The surface this nanobody covers on its target, a MutT/NUDIX-like protein from Actinomycetes, is chemically mixed. It includes a cluster of glutamates on a helix and a loop, strands that display both hydrophobic and polar side chains, and several arginines. The binder meets it with all three of its variable loops (CDR1, CDR2 and CDR3) and part of its framework.

Target sequence: MARTEYYDDPDAPVPNSVVVAATAAVLDEQGRLLLQQRADNGLWAMPGGVMEMTESLPHAAAREAFEETGYEVEVTGLVGTYTDARHVIAYSNGQVRRQFNVCFRARVVGGGLAVSEESRQVGWFTPEEAAGLEMHHTQRLRVEHAFGQGAPYTG

Starting nanobody: QVQLVESGGGSVQAGGSLRLSCAASGVTRHINAMGWFRQAPGKQREFVAAINRLDGRTYYADSVKGRFTITRDNAKNTMYLQMDSLKPEDTAVYYCNADALYDGDFAEDYWGQGTQVTVSS

A model of the two together, with the target as the first chain:
């Protein structure tokens, strides 16, 4: 066993690591959301990943969208921030990681679909279609916020 | 999706040194951290050392602090473990490990096949 997830658990170990990441909520003109199905676990997610040391968070979101789906995107706004202290992930290598994710709203400005070996499928989903997909609970929350119309989520 | 290949194991006398290498291939762009574990005959697998890709932070088991040094060559996607002042109790199969972050929140880990280190008195 390489990792243990804790959510709202008083027995969770004390965090010692934060990794900053970005997510791209890419919406088309019909309000459908770009999602990929991870090859390794079959769960669906928005494109995203870790911010590299030499880039900004919006650039990380756009880069991950391109690398994972082939679409070139422009960040147009903020969906929300996700730093929920109740979510702790402990790894067998001694890291105890806290959540730090920022989700941006984005639109396609170029490129085209290129399903990488990291994904089983990539597609565009309506809110109702996305509700039927299997997702990690953190992805589910952000997808719900991505379809929303209100102010950015402050988590 | 990620393949890890260890090398550099072998036999040395107590007090000697070895350098282990672990090369990562495949879909490596999401690797966040790499590390070493070891398993001696009749014992449970135990953590040895780890290094984070982004900030270079290192972690060591108490039993190896001051004797082992973990480093990473980001350009080659290769991690190294310099093992100095080796003791017979360091005898084990050493496994390379990598964790990959997809979506920034959760990771999957990958393991190599292991390389034998034998330290004789």
């Amino acid at each position: 066993m390489a990792r243990t997830e804790y959510y709202d658990d008083p027995d969770a170990p004390v965090p010692n690591s934060v990794v900053v990441a970005a997510t791209a909520a890419v919406l088309d003109e019909q309000g459908r959301l770009l999602l990929q199905q991870r090859a390794d676990n079959g769960l669906w997610a928005m494109p995203g990943g870790v911010m590299e040391m030499t880039e900004s968070l919006p650039h990380a979101a756009a880069r991950e969208a391109f690398e994972e789906t082939g679409y070139e995107v422009e960040v147009t706004g903020l969906v929300g921030t996700y730093t929920d202290a109740r979510h702790v992930i402990a790894y067998s290598n001694g890291q105890v990681r806290r959540q730090f994710n920022v989700c941006f709203r984005a639109r396609v400005v170029g490129g085209g679909l290129a399903v990488s070996e990291e994904s089983r499928q990539v597609g565009w989903f309506t809110p109702e279609e996305a509700a039927g997909l299997e997702m990690h609970h953190t992805q589910r929350l952000r997808v719900e916020h991505a379809f929303g119309q209100g102010a950015p989520y402050t988590g | 999706q990620v393949q890890l290949v260890e090398s550099g194991g072998g036999s040395v006398q107590a007090g000697g040194s070895l350098r282990l290498s672990c090369a990562a291939s495949g879909v490596t762009r999401h690797i966040n951290a790499m590390g070493w574990f070891r398993q001696a005959p009749g014992k449970q697998r135990e953590f040895v050392a780890a290094i984070n890709r982004l900030d270079g932070r290192t972690y060591y088991a108490d039993s190896v602090k001051g004797r082992f040094t973990i480093t990473r060559d980001n350009a080659k996607n290769t991690m190294y473990l310099q093992m100095d002042s080796l003791k017979p109790e360091d005898t084990a199969v050493y496994y390379c490990n990598a964790d990959a972050l997809y979506d920034g929140d959760f990771a999957e880990d990958y393991w190599g096949q292991g390389t034998q280190v034998t330290v004789s008195s």

All structures and effects on binding described here are computed, and none is measured. Residues are numbered sequentially along each chain, without antibody conventions. Each mutant is compared with its parent, the best design so far, and replaces it only if predicted to bind more tightly.

What happens when CDR3 receives L101F and E108Y? The binder's L101 rests against the target's V19, V50 and R97, while its E108 lies near a like charge, the target's D40.

Result: The mutant is predicted to bind more weakly. It cannot be placed reliably on the target, so there are no contacts to explain the loss. Any relief from removing the charge repulsion appears to be outweighed, and either new ring could be responsible.

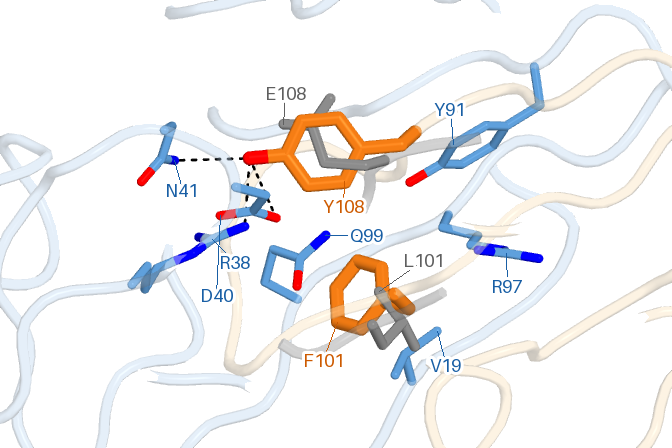
L101F and E108Y near target residues V19, D40 and R97, with old side chains in gray, new ones in orange and the target's residues in blue. In every panel, a dashed line is a polar contact in that particular model; a bond that most other predictions lack is treated as absent in the text.

How does L101W fare together with Y110K? Tryptophan replaces the same leucine beside the target's V19, V50 and R97, and the binder's Y110 has no lasting contact with the target.

Result: The modelled interaction gets weaker. W101 keeps the leucine's partners and adds the target's I89, while K110 finds no steady partner. Elsewhere, binder D103 trades its salt bridge to target R38 for contact with target T23, and CDR2 loses some of its hold. The larger ring may fit only by displacing other parts of the binder.

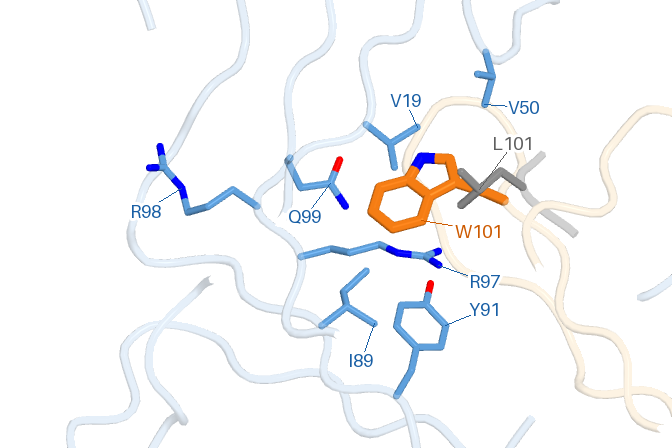
L101W among the target's V19, V50, I89 and R97.

What if L101Q is paired with D103I? Binder position 101, beside the target's valines, becomes polar. The binder's D103 forms a salt bridge with target R38 but also sits near the negative charge of target E68.

Result: Weaker binding is predicted, and the mutant settles into no dependable pose. Losing hydrophobic contact or the salt bridge could each be costly, but the two effects cannot be separated.

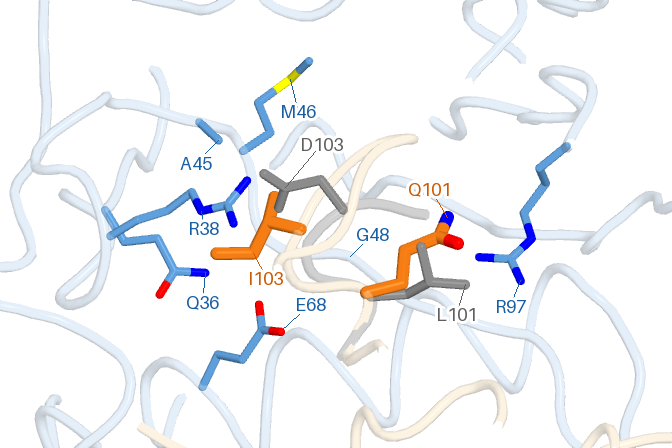
D103I and L101Q with the target's R38, M46, E68 and R97.

What do N52S and L54Y do in CDR2? The binder's N52 hydrogen-bonds to target Q95, and its L54 lies against the target's V50, E52 and M53.

Result: This pair weakens the modelled interaction and leaves the binding geometry uncertain. Serine may be too short to reach the glutamine, or tyrosine too bulky for the leucine's place.

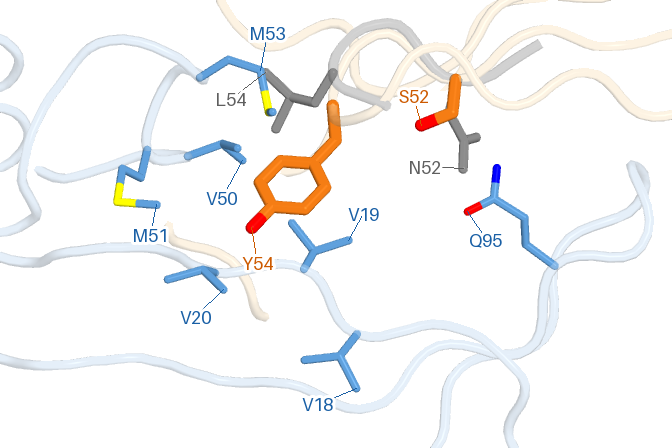
L54Y and N52S near the target's V50, M53 and Q95.

What follows from Y59F, which removes a hydroxyl group from CDR2? The parent's tyrosine leans on the target's Q95.

Result: The mutant is predicted to bind more tightly and becomes the parent. F59 still leans on Q95, and binder D99 gains a hydrogen bond to target N93. The ring seems sufficient here, perhaps because a hydroxyl at an interface gives up water and needs a bonding partner in return.

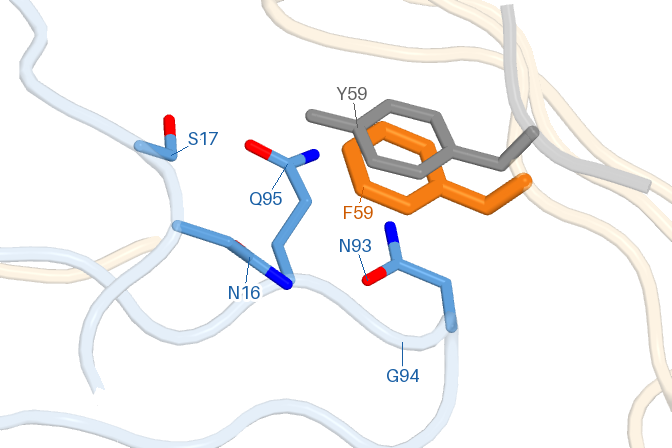
Y59F beside the target's N93, G94 and Q95.

How does the interface respond to A33T in CDR1? The binder's small alanine only grazes the target's N93 and Q95.

Result: Predicted binding weakens. T33 makes a hydrogen bond to target Q95, but binder N52 loses its own bond to that residue, and the bond from binder D99 to target N93 also goes. The threonine seems to compete with existing interactions, so a new hydrogen bond need not be a net gain.

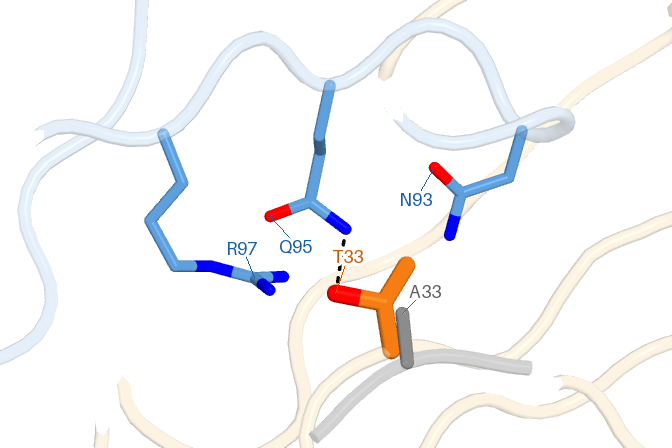
A33T with the target's N93, Q95 and R97.

What is the effect of Y102S? This CDR3 tyrosine lies against the target's R38 and D40.

Result: Predicted binding is essentially unchanged, and the parent keeps its tyrosine. S102 hydrogen-bonds to target R38, and binder N32 picks up a bond to target Q95. These polar contacts may roughly repay the packing that is lost.

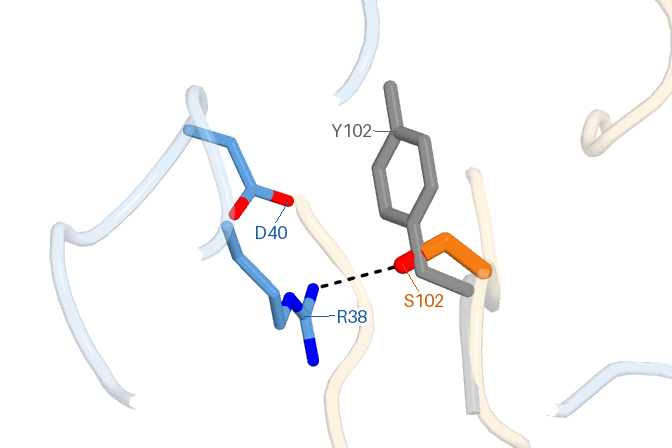
Y102S next to the target's R38 and D40.

What comes of combining H30R in CDR1 with D105L in CDR3? The binder's H30 hydrogen-bonds to target E118. Its D105 forms a salt bridge with target R142, hydrogen bonds with T138 and Q139, and a backbone bond with Q99.

Result: The modelled interaction gets stronger, and both mutations are carried forward. R30 forms salt bridges with the target's E64, E68 and E118, as suits a long, positive side chain in an acidic patch. L105 settles against the target's H87, I89, R97, R98 and Q99, its backbone bonding to Y91. Charge pairing and hydrophobic burial may both contribute, and this mutant does not tell them apart.

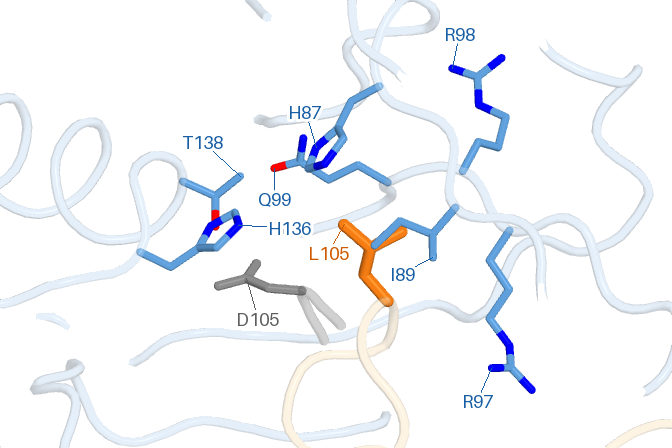
D105L among the target's H87, I89, R97 and Q99.

What does N52Y do to this parent? It puts an aromatic ring where the binder's asparagine hydrogen-bonds to target Q95.

Result: The mutant is expected to bind more weakly. Y52 only brushes Q95, and target N93 now bonds to binder D109 instead of D99. Together with the earlier mutant containing N52S, this suggests that asparagine's length and amide group suit the site.

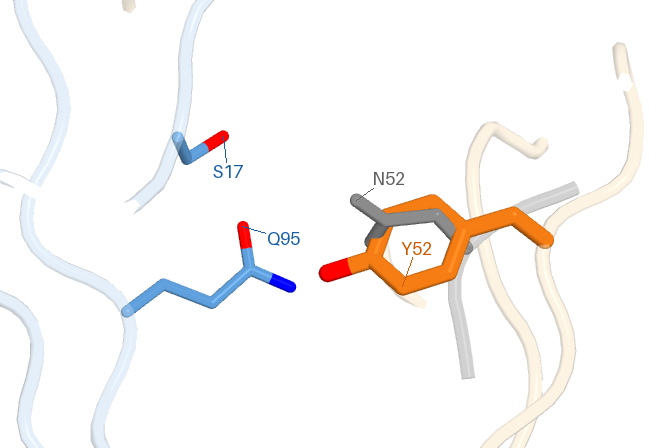
N52Y near the target's S17 and Q95.

How do A33G and D99M act together? The binder's A33 lightly touches the target's N93, Q95 and R97. Its D99, in CDR3, contacts target M1, hydrogen-bonds to N93 and forms a salt bridge with R97.

Result: The computed interaction is weaker. G33 has no persistent contact, and M99 lies against the target's Y91, N93 and Q95. That packing probably fails to replace the aspartate's polar bonds, although glycine may also loosen CDR1.

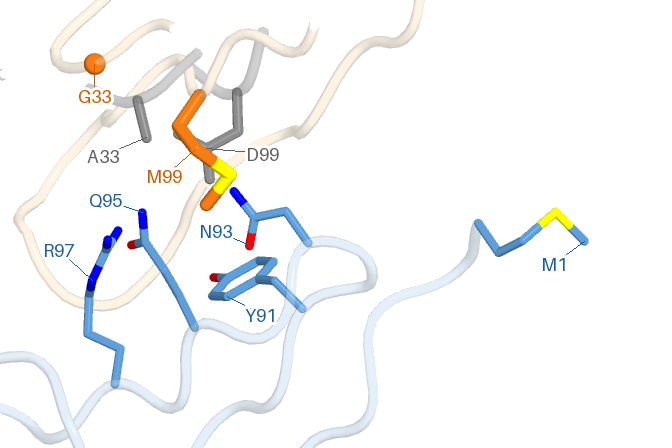
D99M and A33G with the target's Y91, N93, Q95 and R97.

What if two CDR3 leucines turn polar, through L101N and L105D? The binder's L101 touches the target's V19, V50 and R97, and its L105 sits among target residues including H87, I89 and R97.

Result: The mutant is predicted to bind far more weakly. The new asparagine retains only target V50, while D105 returns to the target's T138 and R142. The restored salt bridge apparently cannot make up for the hydrophobic contact lost across the two positions.

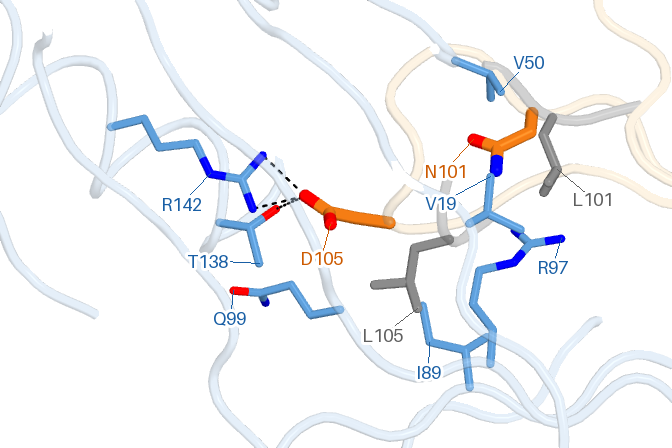
L105D and L101N near the target's V19, V50, T138 and R142.

Where do N32F and D103A lead? In this parent, the binder's N32 in CDR1 just reaches the target's V19, Q95 and R97, and its D103 makes only glancing contact with the target's A21 and N101.

Result: Tighter binding is predicted, and the mutant becomes the parent. F32 presses against the target's V19 and R97, while A103 sits loosely near target residues including M46, G48 and G49. The ring may fill unused space, and alanine may avoid burying an unpaired charge. Either mutation, or both, could account for the gain.

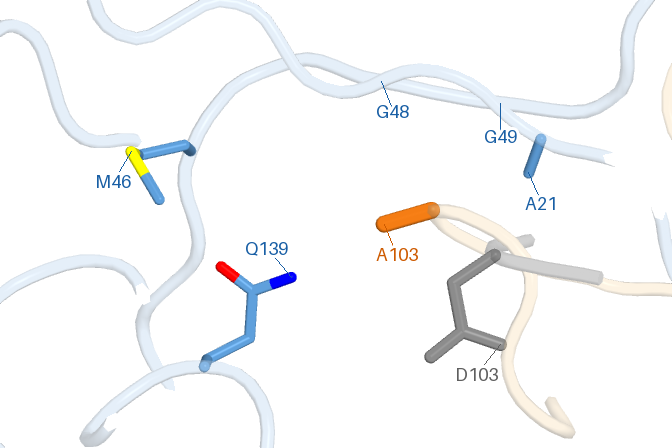
D103A beside the target's A21, M46, G48 and G49.

What do R53Y and L54E change in CDR2? The binder's R53 forms a salt bridge with target E52, and its L54 rests on the target's E52 and M53.

Result: The modelled interaction gets much weaker, and no trustworthy pose emerges. A plausible cause is electrostatic, since the pair removes a positive charge and adds a negative one beside a target glutamate.

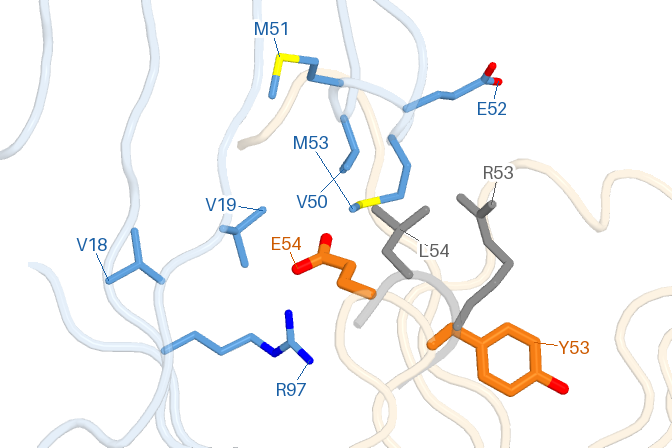
L54E and R53Y with the target's V50, E52 and M53.

How does the design fare with F59W and D109R? The binder's F59 lies against target Q95, and its D109, in CDR3, hydrogen-bonds to the backbone of target M1.

Result: Predicted binding falls sharply. W59 still touches Q95, while R109 contacts the target's A2, Y91 and S92 but comes near its positive R97. The whole binder shifts, and its N52 loses the bond to target Q95. Charge repulsion, the larger ring or both may drive that movement.

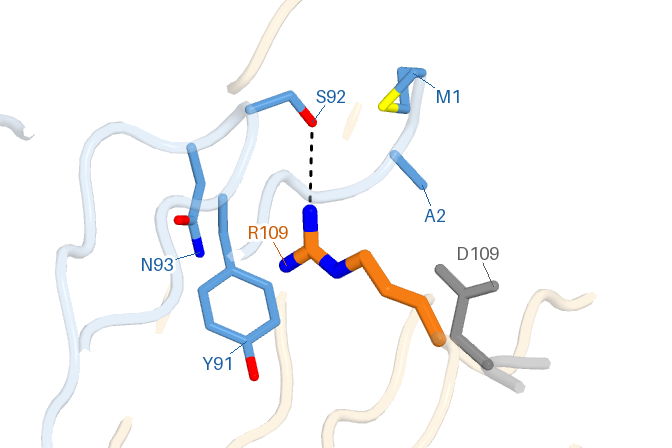
D109R near the target's M1, A2, Y91 and S92.

What does L105D do on its own? In the current parent, the binder's leucine rests against the target's H136.

Result: Far weaker binding is predicted. D105 hydrogen-bonds to target Q139, and binder Y102 loses its hold on target Q36. This single mutation shows that the predictions prefer leucine to aspartate here, probably because a hydrogen bond does not repay the cost of stripping water from a carboxylate.

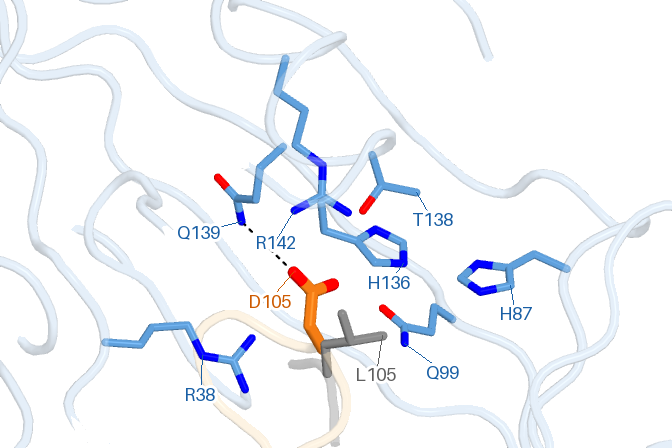
L105D among the target's H136, T138, Q139 and R142.

What happens with R53H and Y102R? The binder's R53 pairs with target E52. Its Y102 now hydrogen-bonds to the target's Q36 and S119 and lies against Q36, R38 and E118.

Result: The mutant is predicted to bind much more weakly, with a placement too uncertain to reveal contacts. Histidine is shorter than arginine and mostly neutral, so it may lose the salt bridge, while R102 could be repelled by target R38.

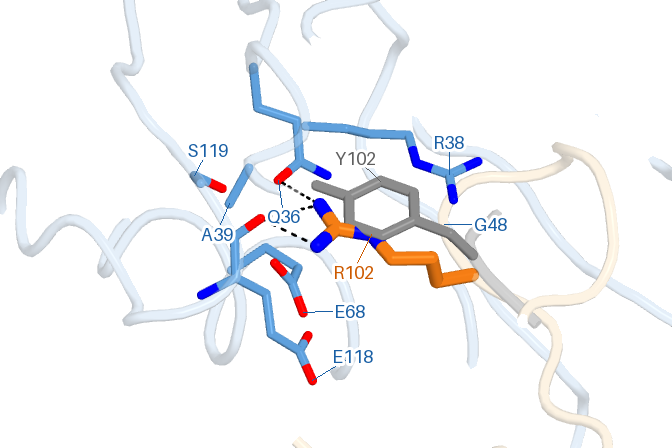
Y102R with the target's Q36, R38, E118 and S119.

The best design overall carries H30R, N32F, Y59F, D103A and D105L. It is predicted to bind far more tightly than the starting nanobody, and its interface is modelled with confidence.

Final sequence: QVQLVESGGGSVQAGGSLRLSCAASGVTRRIFAMGWFRQAPGKQREFVAAINRLDGRTFYADSVKGRFTITRDNAKNTMYLQMDSLKPEDTAVYYCNADALYAGLFAEDYWGQGTQVTVSS

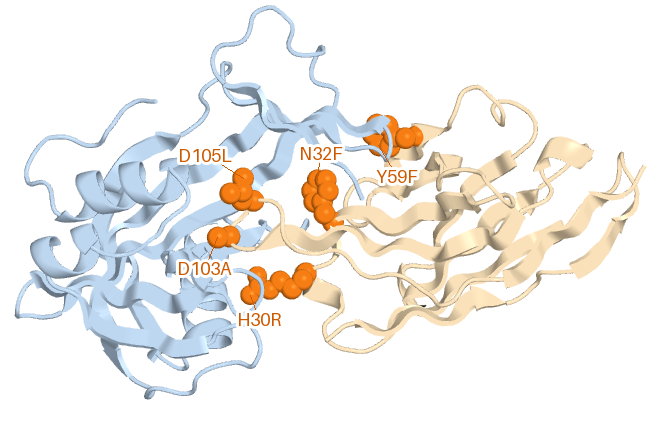
The final complex, with the target in pale blue, the binder in pale orange and the side chains that differ from the start as orange spheres.

Against this target, the predictions favor matched charges: binder arginines at 29 and 30 facing the target's E64, E67, E68 and E118, arginine at 53 facing its E52, and aspartate at 99 facing its R97. They also favor hydrophobic side chains, with phenylalanine at binder position 32 and leucine at 101 on target V19, leucine at 54 on target M53, and leucine at 105 on target H136. Of these, only the preference at 105 is isolated by a single mutation.

Around target Q95, the favored binder residues are asparagine at 52, phenylalanine at 59 and alanine at 33. A small, neutral residue is accommodated at binder position 103, and 102 accepts tyrosine or serine, at least in an earlier parent. The predictions argue against aspartate at 105 and against crowding the bond between binder N52 and target Q95. More tentatively, because the evidence comes from paired mutations, they disfavor aromatic or polar replacements at 101, loss of the arginine at 53, and like charges placed beside the target's R38, E52 or R97.